How can a binder hold a surface where acidic and basic side chains lie among small hydrophobic patches? It must cover the greasy spots without stranding or repelling the charges beside them. That is the problem posed by this site on a cytochrome c from Bacteroidota. Nothing here is measured: every structure and outcome comes from a predictive model.

Target sequence: MAFACGGRAENNKPVDSSPKFTQYYNQGEQLYQKYCSNCHQKDGAGLGRVYPPLNVSDYMDNHFNDVICLMRNGKKGELTVNNVNFHQPMPGIPALTDLEIAEIATYIYNTWSHQRGIVEVKEASMILNACPPSE

Starting binder, 68 residues: MSKFEELASEFKRLIKSGTDEEIDLLIDEMWDYAEKISGEESEEMKLVRKLFQYYKNRDYEKILKALA

Computed backbone of the complex, before any changes:
Amino acid sequence: MAFACGGRAENNKPVDSSPKFTQYYNQGEQLYQKYCSNCHQKDGAGLGRVYPPLNVSDYMDNHFNDVICLMRNGKKGELTVNNVNFHQPMPGIPALTDLEIAEIATYIYNTWSHQRGIVEVKEASMILNACPPSE
Amino acid sequence: MSKFEELASEFKRLIKSGTDEEIDLLIDEMWDYAEKISGEESEEMKLVRKLFQYYKNRDYEKILKALA
Repeated sequence: MAFACGGRAENNKPVDSSPKFTQYYNQGEQLYQKYCSNCHQKDGAGLGRVYPPLNVSDYMDNHFNDVICLMRNGKKGELTVNNVNFHQPMPGIPALTDLEIAEIATYIYNTWSHQRGIVEVKEASMILNACPPSE
Repeated sequence: MSKFEELASEFKRLIKSGTDEEIDLLIDEMWDYAEKISGEESEEMKLVRKLFQYYKNRDYEKILKALA
């Protein structure tokens, strides 16, 4: 019996088990551990008022395109997540390719409380090409 | 020449002279073809999985050898 209740299914992965989703998710987890987890933590909870949470995040829910853009470009200035203001700059990672950003996005948007489905590289590329220039 | 062989030939060319964006989109198309058309247990799918791993590691020599 599948356990979809919150207490037992906190890590409720989507039903998509295609080879492509599995490849993206697993690569995204490795990239998250390498580039993201020192700040946002393995559980995506962030760190107090310094690093915003990803696990439960109105920003991730409402600003998907911005999340894609900030992985490459970073974020300066104030960011409000769950009514908490964060001021610490997030550095961009210009070395990440469009595919790697799509893989990280697939991981973070399908782990913890999220169930978005695969983030395709074509979708990520279109968003990244429309990002404002980093200054 | 099959569609997969056309994609593989283009991938080999792009590894030498293409942008990261071009390579990302092409290997994604190769994956989709191998998974959906050739089949999950096909030799093309086995090859594409290797190409993804080599590309992740920037091991372009192994890519070119695999496509030789």

The binder meets the target mainly through its second and third helices. Every substitution is in the binder, and each mutant is made from, and compared with, the running best.

## Position 58

Serine in place of Arg58: keep, cut or indifferent?

Result: Cut; predicted binding is far worse. This loop arginine only grazes the target's Thr97 and Glu100, yet the mutant cannot be placed reliably on the target. Such light contact hardly explains the loss, though attraction to Glu100 may matter.

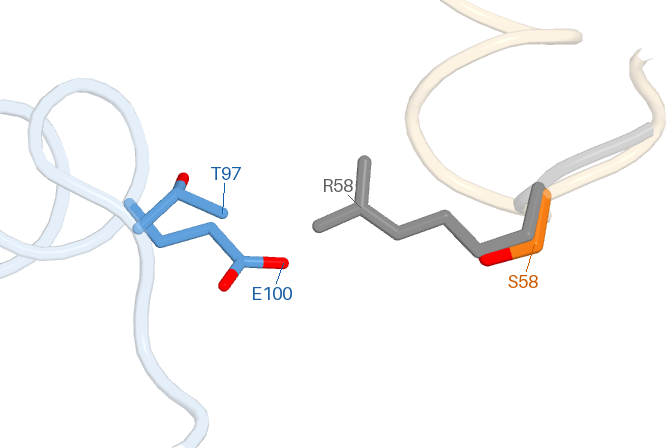
Serine in place of Arg58, overlaid on the earlier pose near Thr97 and Glu100, with the old side chain gray, the new orange and target residues blue. The close-ups each come from a single predicted structure, whose polar contacts are dashed; the text goes by what most predictions agree on, which may be fewer bonds.

## Positions 15 and 21

What follows from valine in place of Ile15 and glutamine in place of Glu21?

Result: Improvement, predicted to be large; this becomes the running best. Position 15, in the first helix, makes no steady target contact either way. Glu21, in the second, sits near the target's similarly charged Asp98. Glutamine hydrogen-bonds to that aspartate and retains the bond to the target's Asn129. Relieved repulsion is a plausible cause, but neither substitution is tested alone.

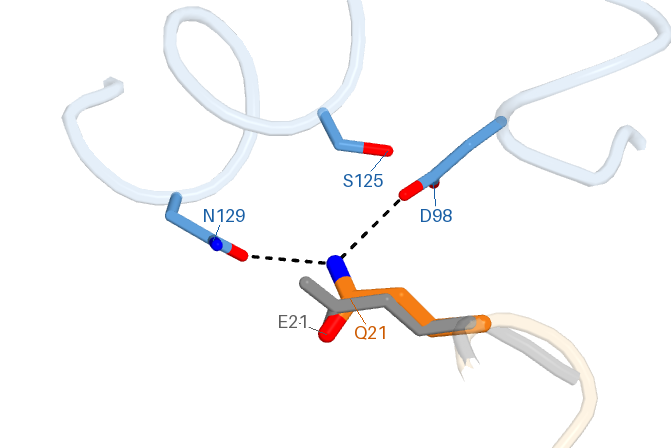
Glutamine in place of Glu21, with the target's Asp98, Ser125 and Asn129.

## Position 31

Does phenylalanine in place of Trp31 help or hurt?

Result: It hurts predicted binding badly. From the second helix, tryptophan rests against the target's Pro19, Lys20 and Gln23. Phenylalanine yields no dependable pose, perhaps because its single ring covers too little of that patch.

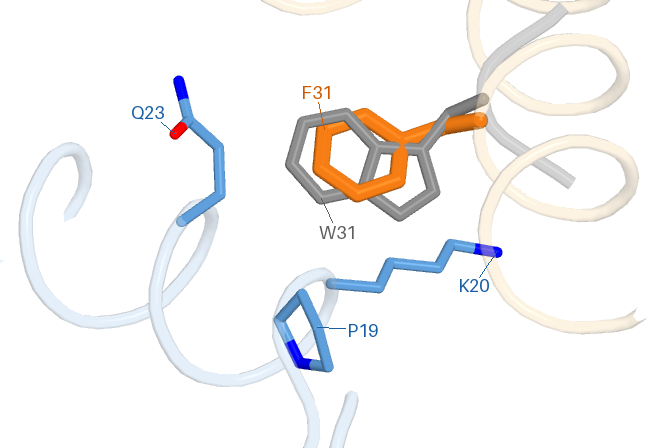
Phenylalanine in place of Trp31, with the target's Pro19, Lys20 and Gln23.

## Positions 20 and 55

Would alanine in place of Asp20 and leucine in place of Tyr55 strengthen the grip?

Result: No, the modelled grip weakens. Asp20 lies against the target's Thr97, and Tyr55 against its Leu99; neither smaller replacement holds a steady contact. The binder's Arg58 also trades a salt bridge with the target's Glu100 for a hydrogen bond to Thr97. The blame cannot be divided between the substitutions.

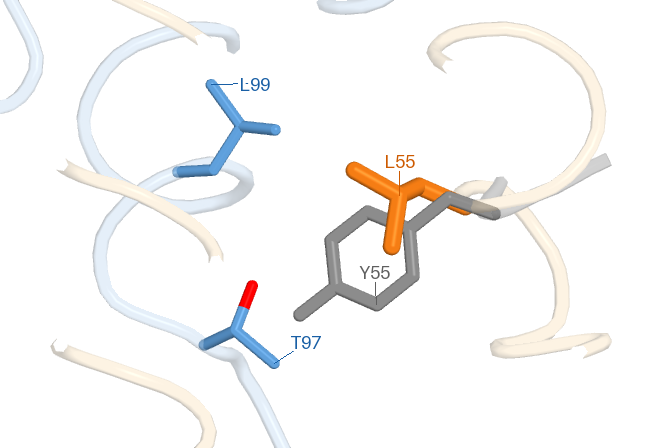
Leucine in place of Tyr55, with the target's Thr97 and Leu99.

## Position 28

Is binding lower or higher with glutamine in place of Asp28?

Result: Much lower in the prediction, with no trustworthy pose. Asp28, in the second helix, forms a salt bridge with the target's Lys20, hydrogen-bonds to its Tyr24 and touches its Val121, close to the like charge of Glu120. The longer glutamine may not fit among these neighbours.

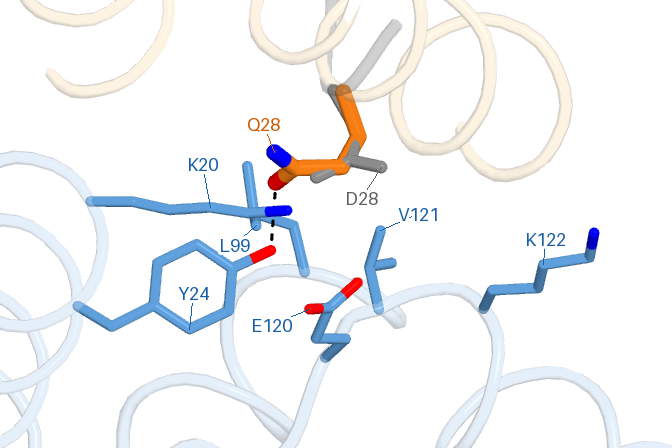
Glutamine in place of Asp28, with target residues including Lys20, Tyr24, Glu120 and Val121.

## Position 58 again

Is isoleucine in place of Arg58 likely to reinforce the interaction?

Result: No, it is predicted to undermine it severely. In the running best, Arg58 forms a salt bridge with the target's Glu100, whereas isoleucine finds no lasting partner. Together with the serine mutant, this suggests a need for a long, positive side chain.

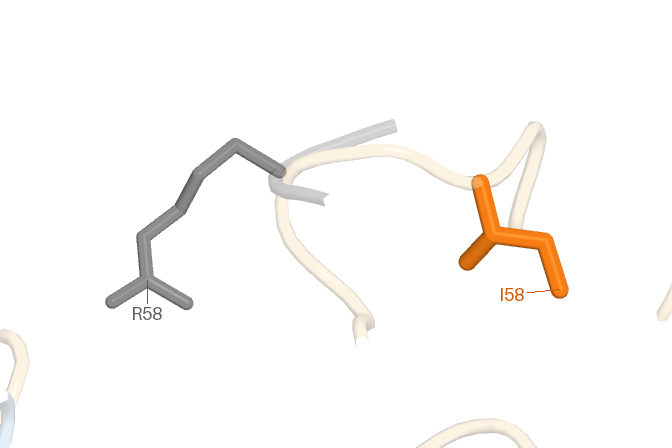
Isoleucine in place of Arg58, with the old binder overlaid on the new pose and no target residue near enough to draw.

## Positions 21 and 28

What is the call on tyrosine in place of Gln21 with arginine in place of Asp28?

Result: Cut; computed binding falls sharply, and no reliable pose emerges. The pair removes the amide that bonds to the target's Asp98 and Asn129, and puts a long positive side chain where its Lys20 had an acidic partner. Either could be responsible.

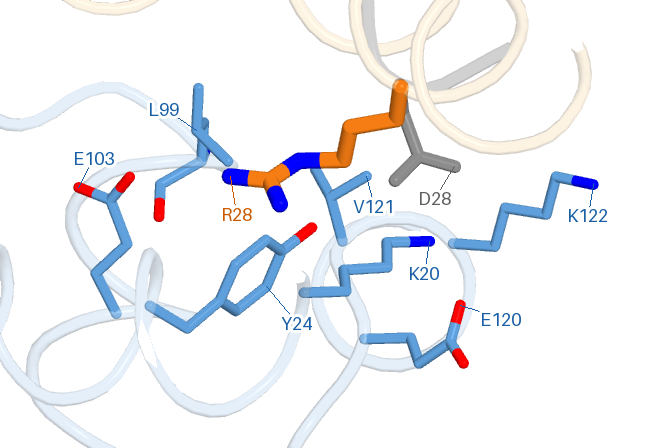
Arginine in place of Asp28, overlaid on the earlier pose near the target's Lys20, Tyr24, Glu120 and Val121.

## Position 31 again

What verdict describes the effect of arginine in place of Trp31?

Result: Decline, predicted to be steep. Arginine hydrogen-bonds to the target's Gln23 and forms a salt bridge with its Glu103, but abandons Pro19 and Lys20. The pose shifts, and the binder's Asp32 loses its own bridge to Lys20. New polar bonds apparently cannot replace tryptophan's broad face.

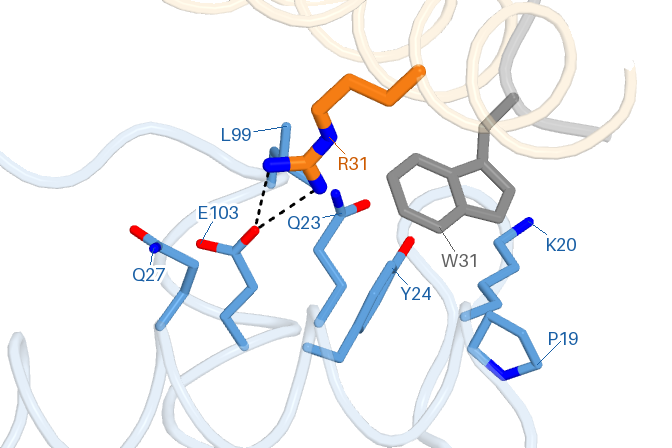
Arginine in place of Trp31, with target residues including Pro19, Lys20, Gln23 and Glu103.

## Positions 35 and 49

Do tyrosine in place of Glu35 and leucine in place of Arg49 hurt or help?

Result: They hurt modelled binding greatly. Tyrosine leans on the target's Pro19 as glutamate does, and position 49 only brushes the target either way. Elsewhere, the binder's Glu40 leaves Pro19, and Trp31 exchanges packing against the target's Gln23 for a hydrogen bond. These small changes offer no clear explanation.

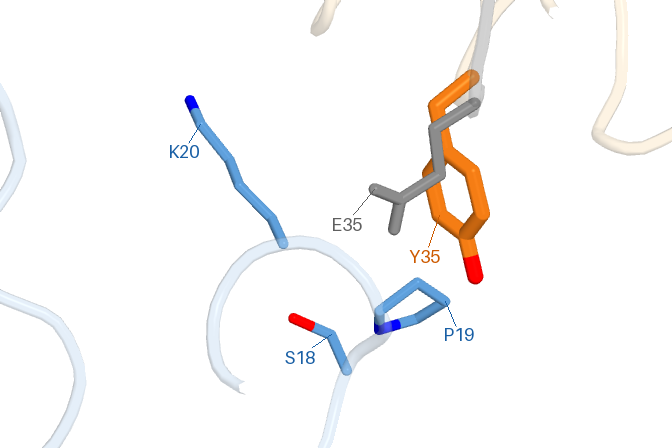
Tyrosine in place of Glu35, with the target's Ser18, Pro19 and Lys20.

## Another residue at 28

Would serine in place of Asp28 tighten the hold?

Result: Yes, predicted binding strengthens, making this the running best. Serine gives up the salt bridge and the contacts with the target's Tyr24 and Val121, leaving a hydrogen bond to its Lys20. It also removes a negative charge near the target's Glu120. Since neutral glutamine fares poorly, small size probably matters too.

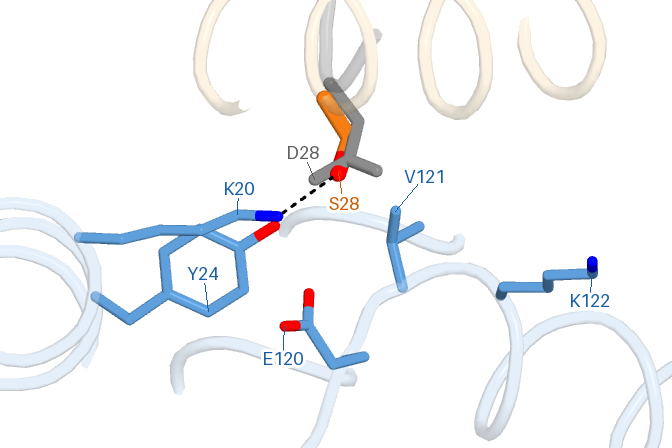
Serine in place of Asp28, with target residues including Lys20, Tyr24, Glu120 and Val121.

## Position 52

Is binding lower or higher with tyrosine in place of Phe52?

Result: Higher in the model, and the substitution joins the running best. Phe52, in the third helix, contacts the target's Leu99. Tyrosine retains that contact, adds Gln23 and Tyr24, and hydrogen-bonds to Glu103, which the binder's Lys56 now also touches. A ring tipped with a hydroxyl seems suited to a greasy patch with an acidic rim.

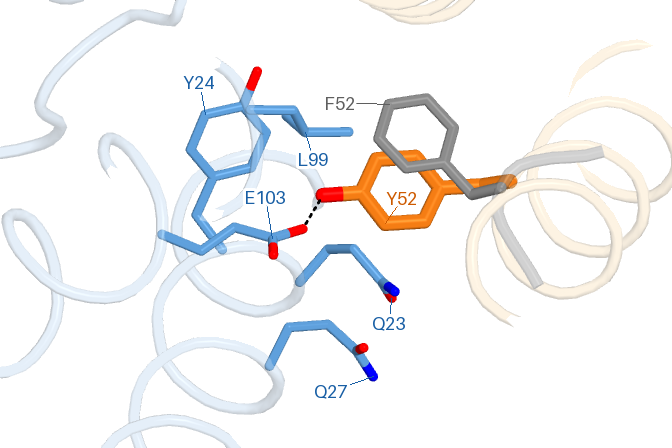
Tyrosine in place of Phe52, with target residues including Gln23, Tyr24, Leu99 and Glu103.

## Back to position 28

Is tryptophan in place of Ser28 likely to reinforce the interaction?

Result: No, it is expected to undermine it heavily. Where serine bonds to the target's Lys20, tryptophan leaves the model without a convincing pose. Crowding is the likely reason, as with glutamine.

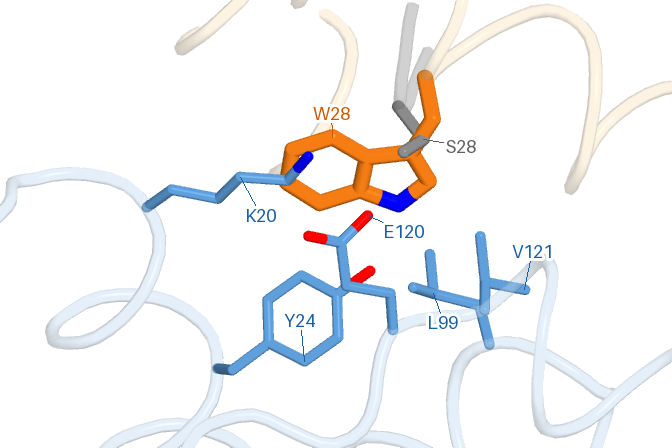
Tryptophan in place of Ser28, with target residues including Lys20, Tyr24 and Val121.

## Position 40

Valine in place of Glu40: keep, cut or indifferent?

Result: Indifferent; predicted binding is about flat, so glutamate stays. Both side chains reach from a binder loop to the target's Pro19, suggesting that this contact needs no charge.

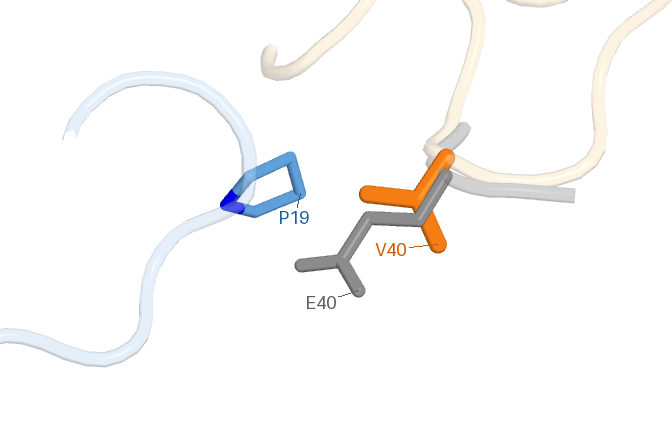
Valine in place of Glu40, with the target's Pro19.

## Position 28 revisited

What is the effect of alanine in place of Ser28?

Result: None to speak of in the prediction; serine stays. Alanine loses the hydrogen bond to the target's Lys20 but nestles against its Val121. Being small and uncharged appears to count for more than the hydroxyl.

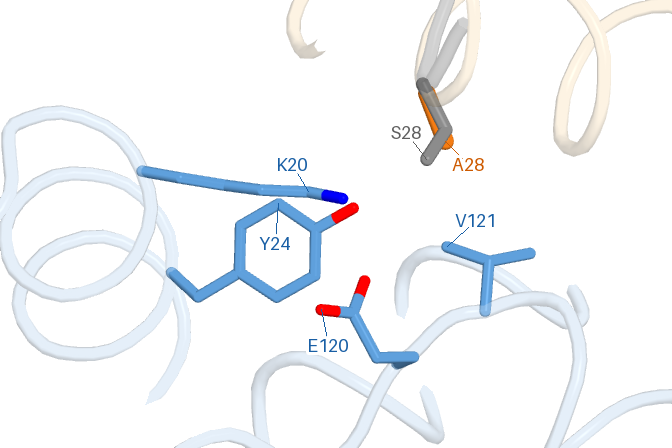
Alanine in place of Ser28, with the target's Lys20, Tyr24, Glu120 and Val121.

## Positions 21 and 49

Do histidine in place of Gln21 and methionine in place of Arg49 help or hurt?

Result: They hurt computed binding considerably. Histidine preserves the hydrogen bond to the target's Asp98, and methionine loses only faint contacts with its Pro19 and Gln23, so the contacts explain little. Both mutants lacking Arg49 fare badly, but each carries another substitution.

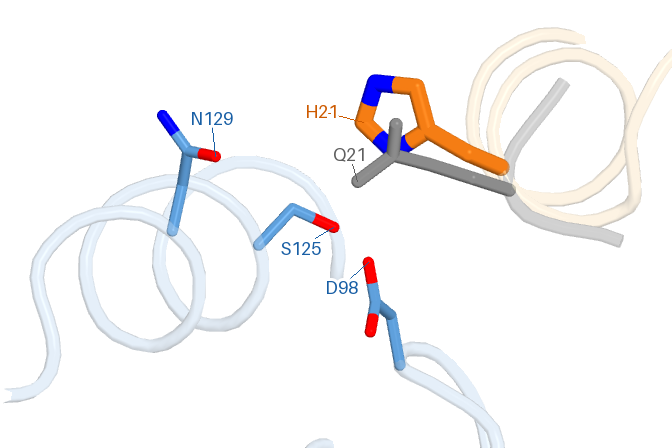
Histidine in place of Gln21, with the target's Asp98, Ser125 and Asn129.

## Positions 24 and 53

Would threonine in place of Asp24 and arginine in place of Gln53 strengthen the grip?

Result: No, the predicted grip is far weaker, with no credible pose. The binder's Asp24 hydrogen-bonds to the target's backbone at Asp98 and Leu99, despite the nearby like charge, while Gln53 merely skims its Gln23 and Gln27. Losing the backbone bonds is the likelier cause, though it is not isolated.

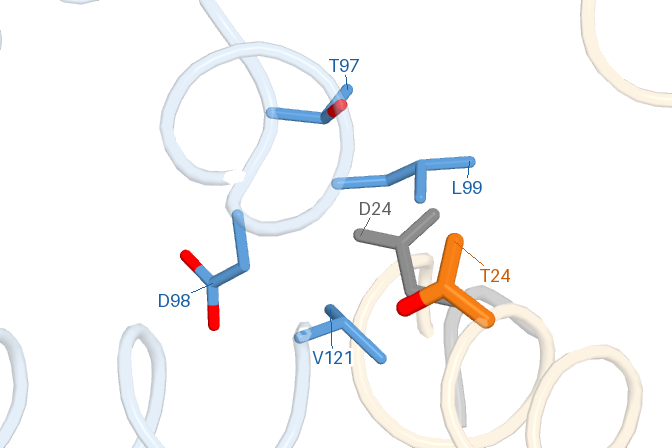
Threonine in place of Asp24, with the target's Thr97, Asp98, Leu99 and Val121.

## Positions 25 and 28

Is binding lower or higher with arginine in place of Leu25 and threonine in place of Ser28?

Result: Far lower, the model predicts. Leu25 sits against the target's Val121 and Lys122; arginine holds neither, possibly repelled by the lysine. Threonine swaps the bond to the target's Lys20 for contact with Val121, and the binder's Asp24 loses its backbone bond to Asp98. Either substitution may contribute.

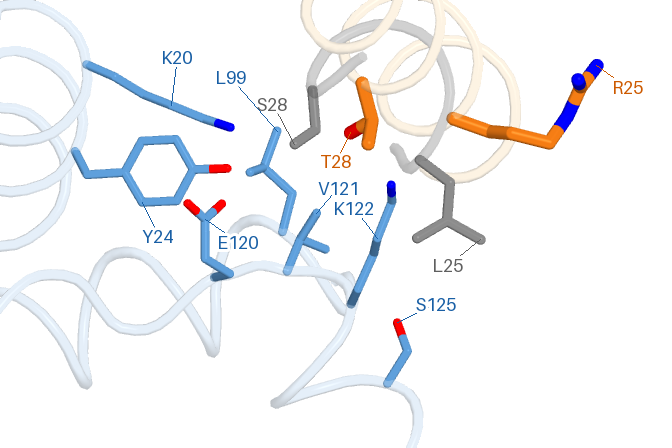
Threonine in place of Ser28 and arginine in place of Leu25, with target residues including Lys20, Val121 and Lys122.

## What does this target want?

The best design overall carries Val15, Gln21, Ser28 and Tyr52. It is predicted to bind far better than the starting binder, with a confidently modelled interface.

Final binder: MSKFEELASEFKRLVKSGTDQEIDLLISEMWDYAEKISGEESEEMKLVRKLYQYYKNRDYEKILKALA

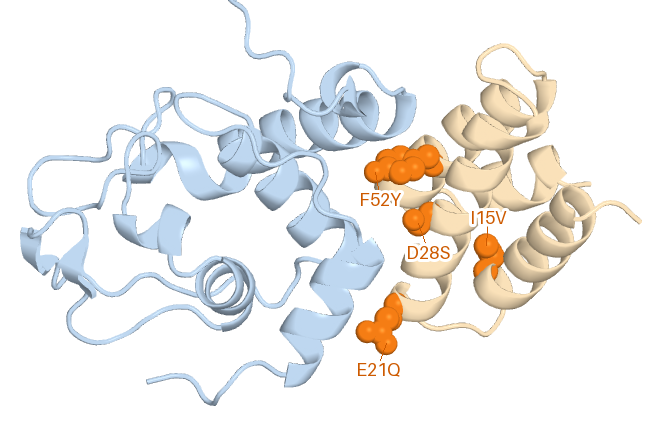
The final complex, with the target pale blue, the binder pale orange and side chains that differ from the start as orange spheres.

The predictions favor binder aromatics over the target's hydrophobic patches: tryptophan at 31 against Pro19, Lys20 and Gln23, and tyrosine at 52, spanning Leu99 and Glu103. They favor a small, neutral residue at 28, serine or alanine, and arginine at 58 near the target's Glu100. Position 40 accepts glutamate or valine.

With less certainty, since the evidence comes from paired substitutions, they favor a neutral amide at 21 facing the target's Asp98, aspartate at 24 for the backbone bonds and leucine at 25 against its Val121, along with retaining the binder's Asp20, Glu35, Arg49 and Tyr55. They advise against bulk at 28, replacing Trp31 with a smaller ring or a charged chain, and giving up Arg58.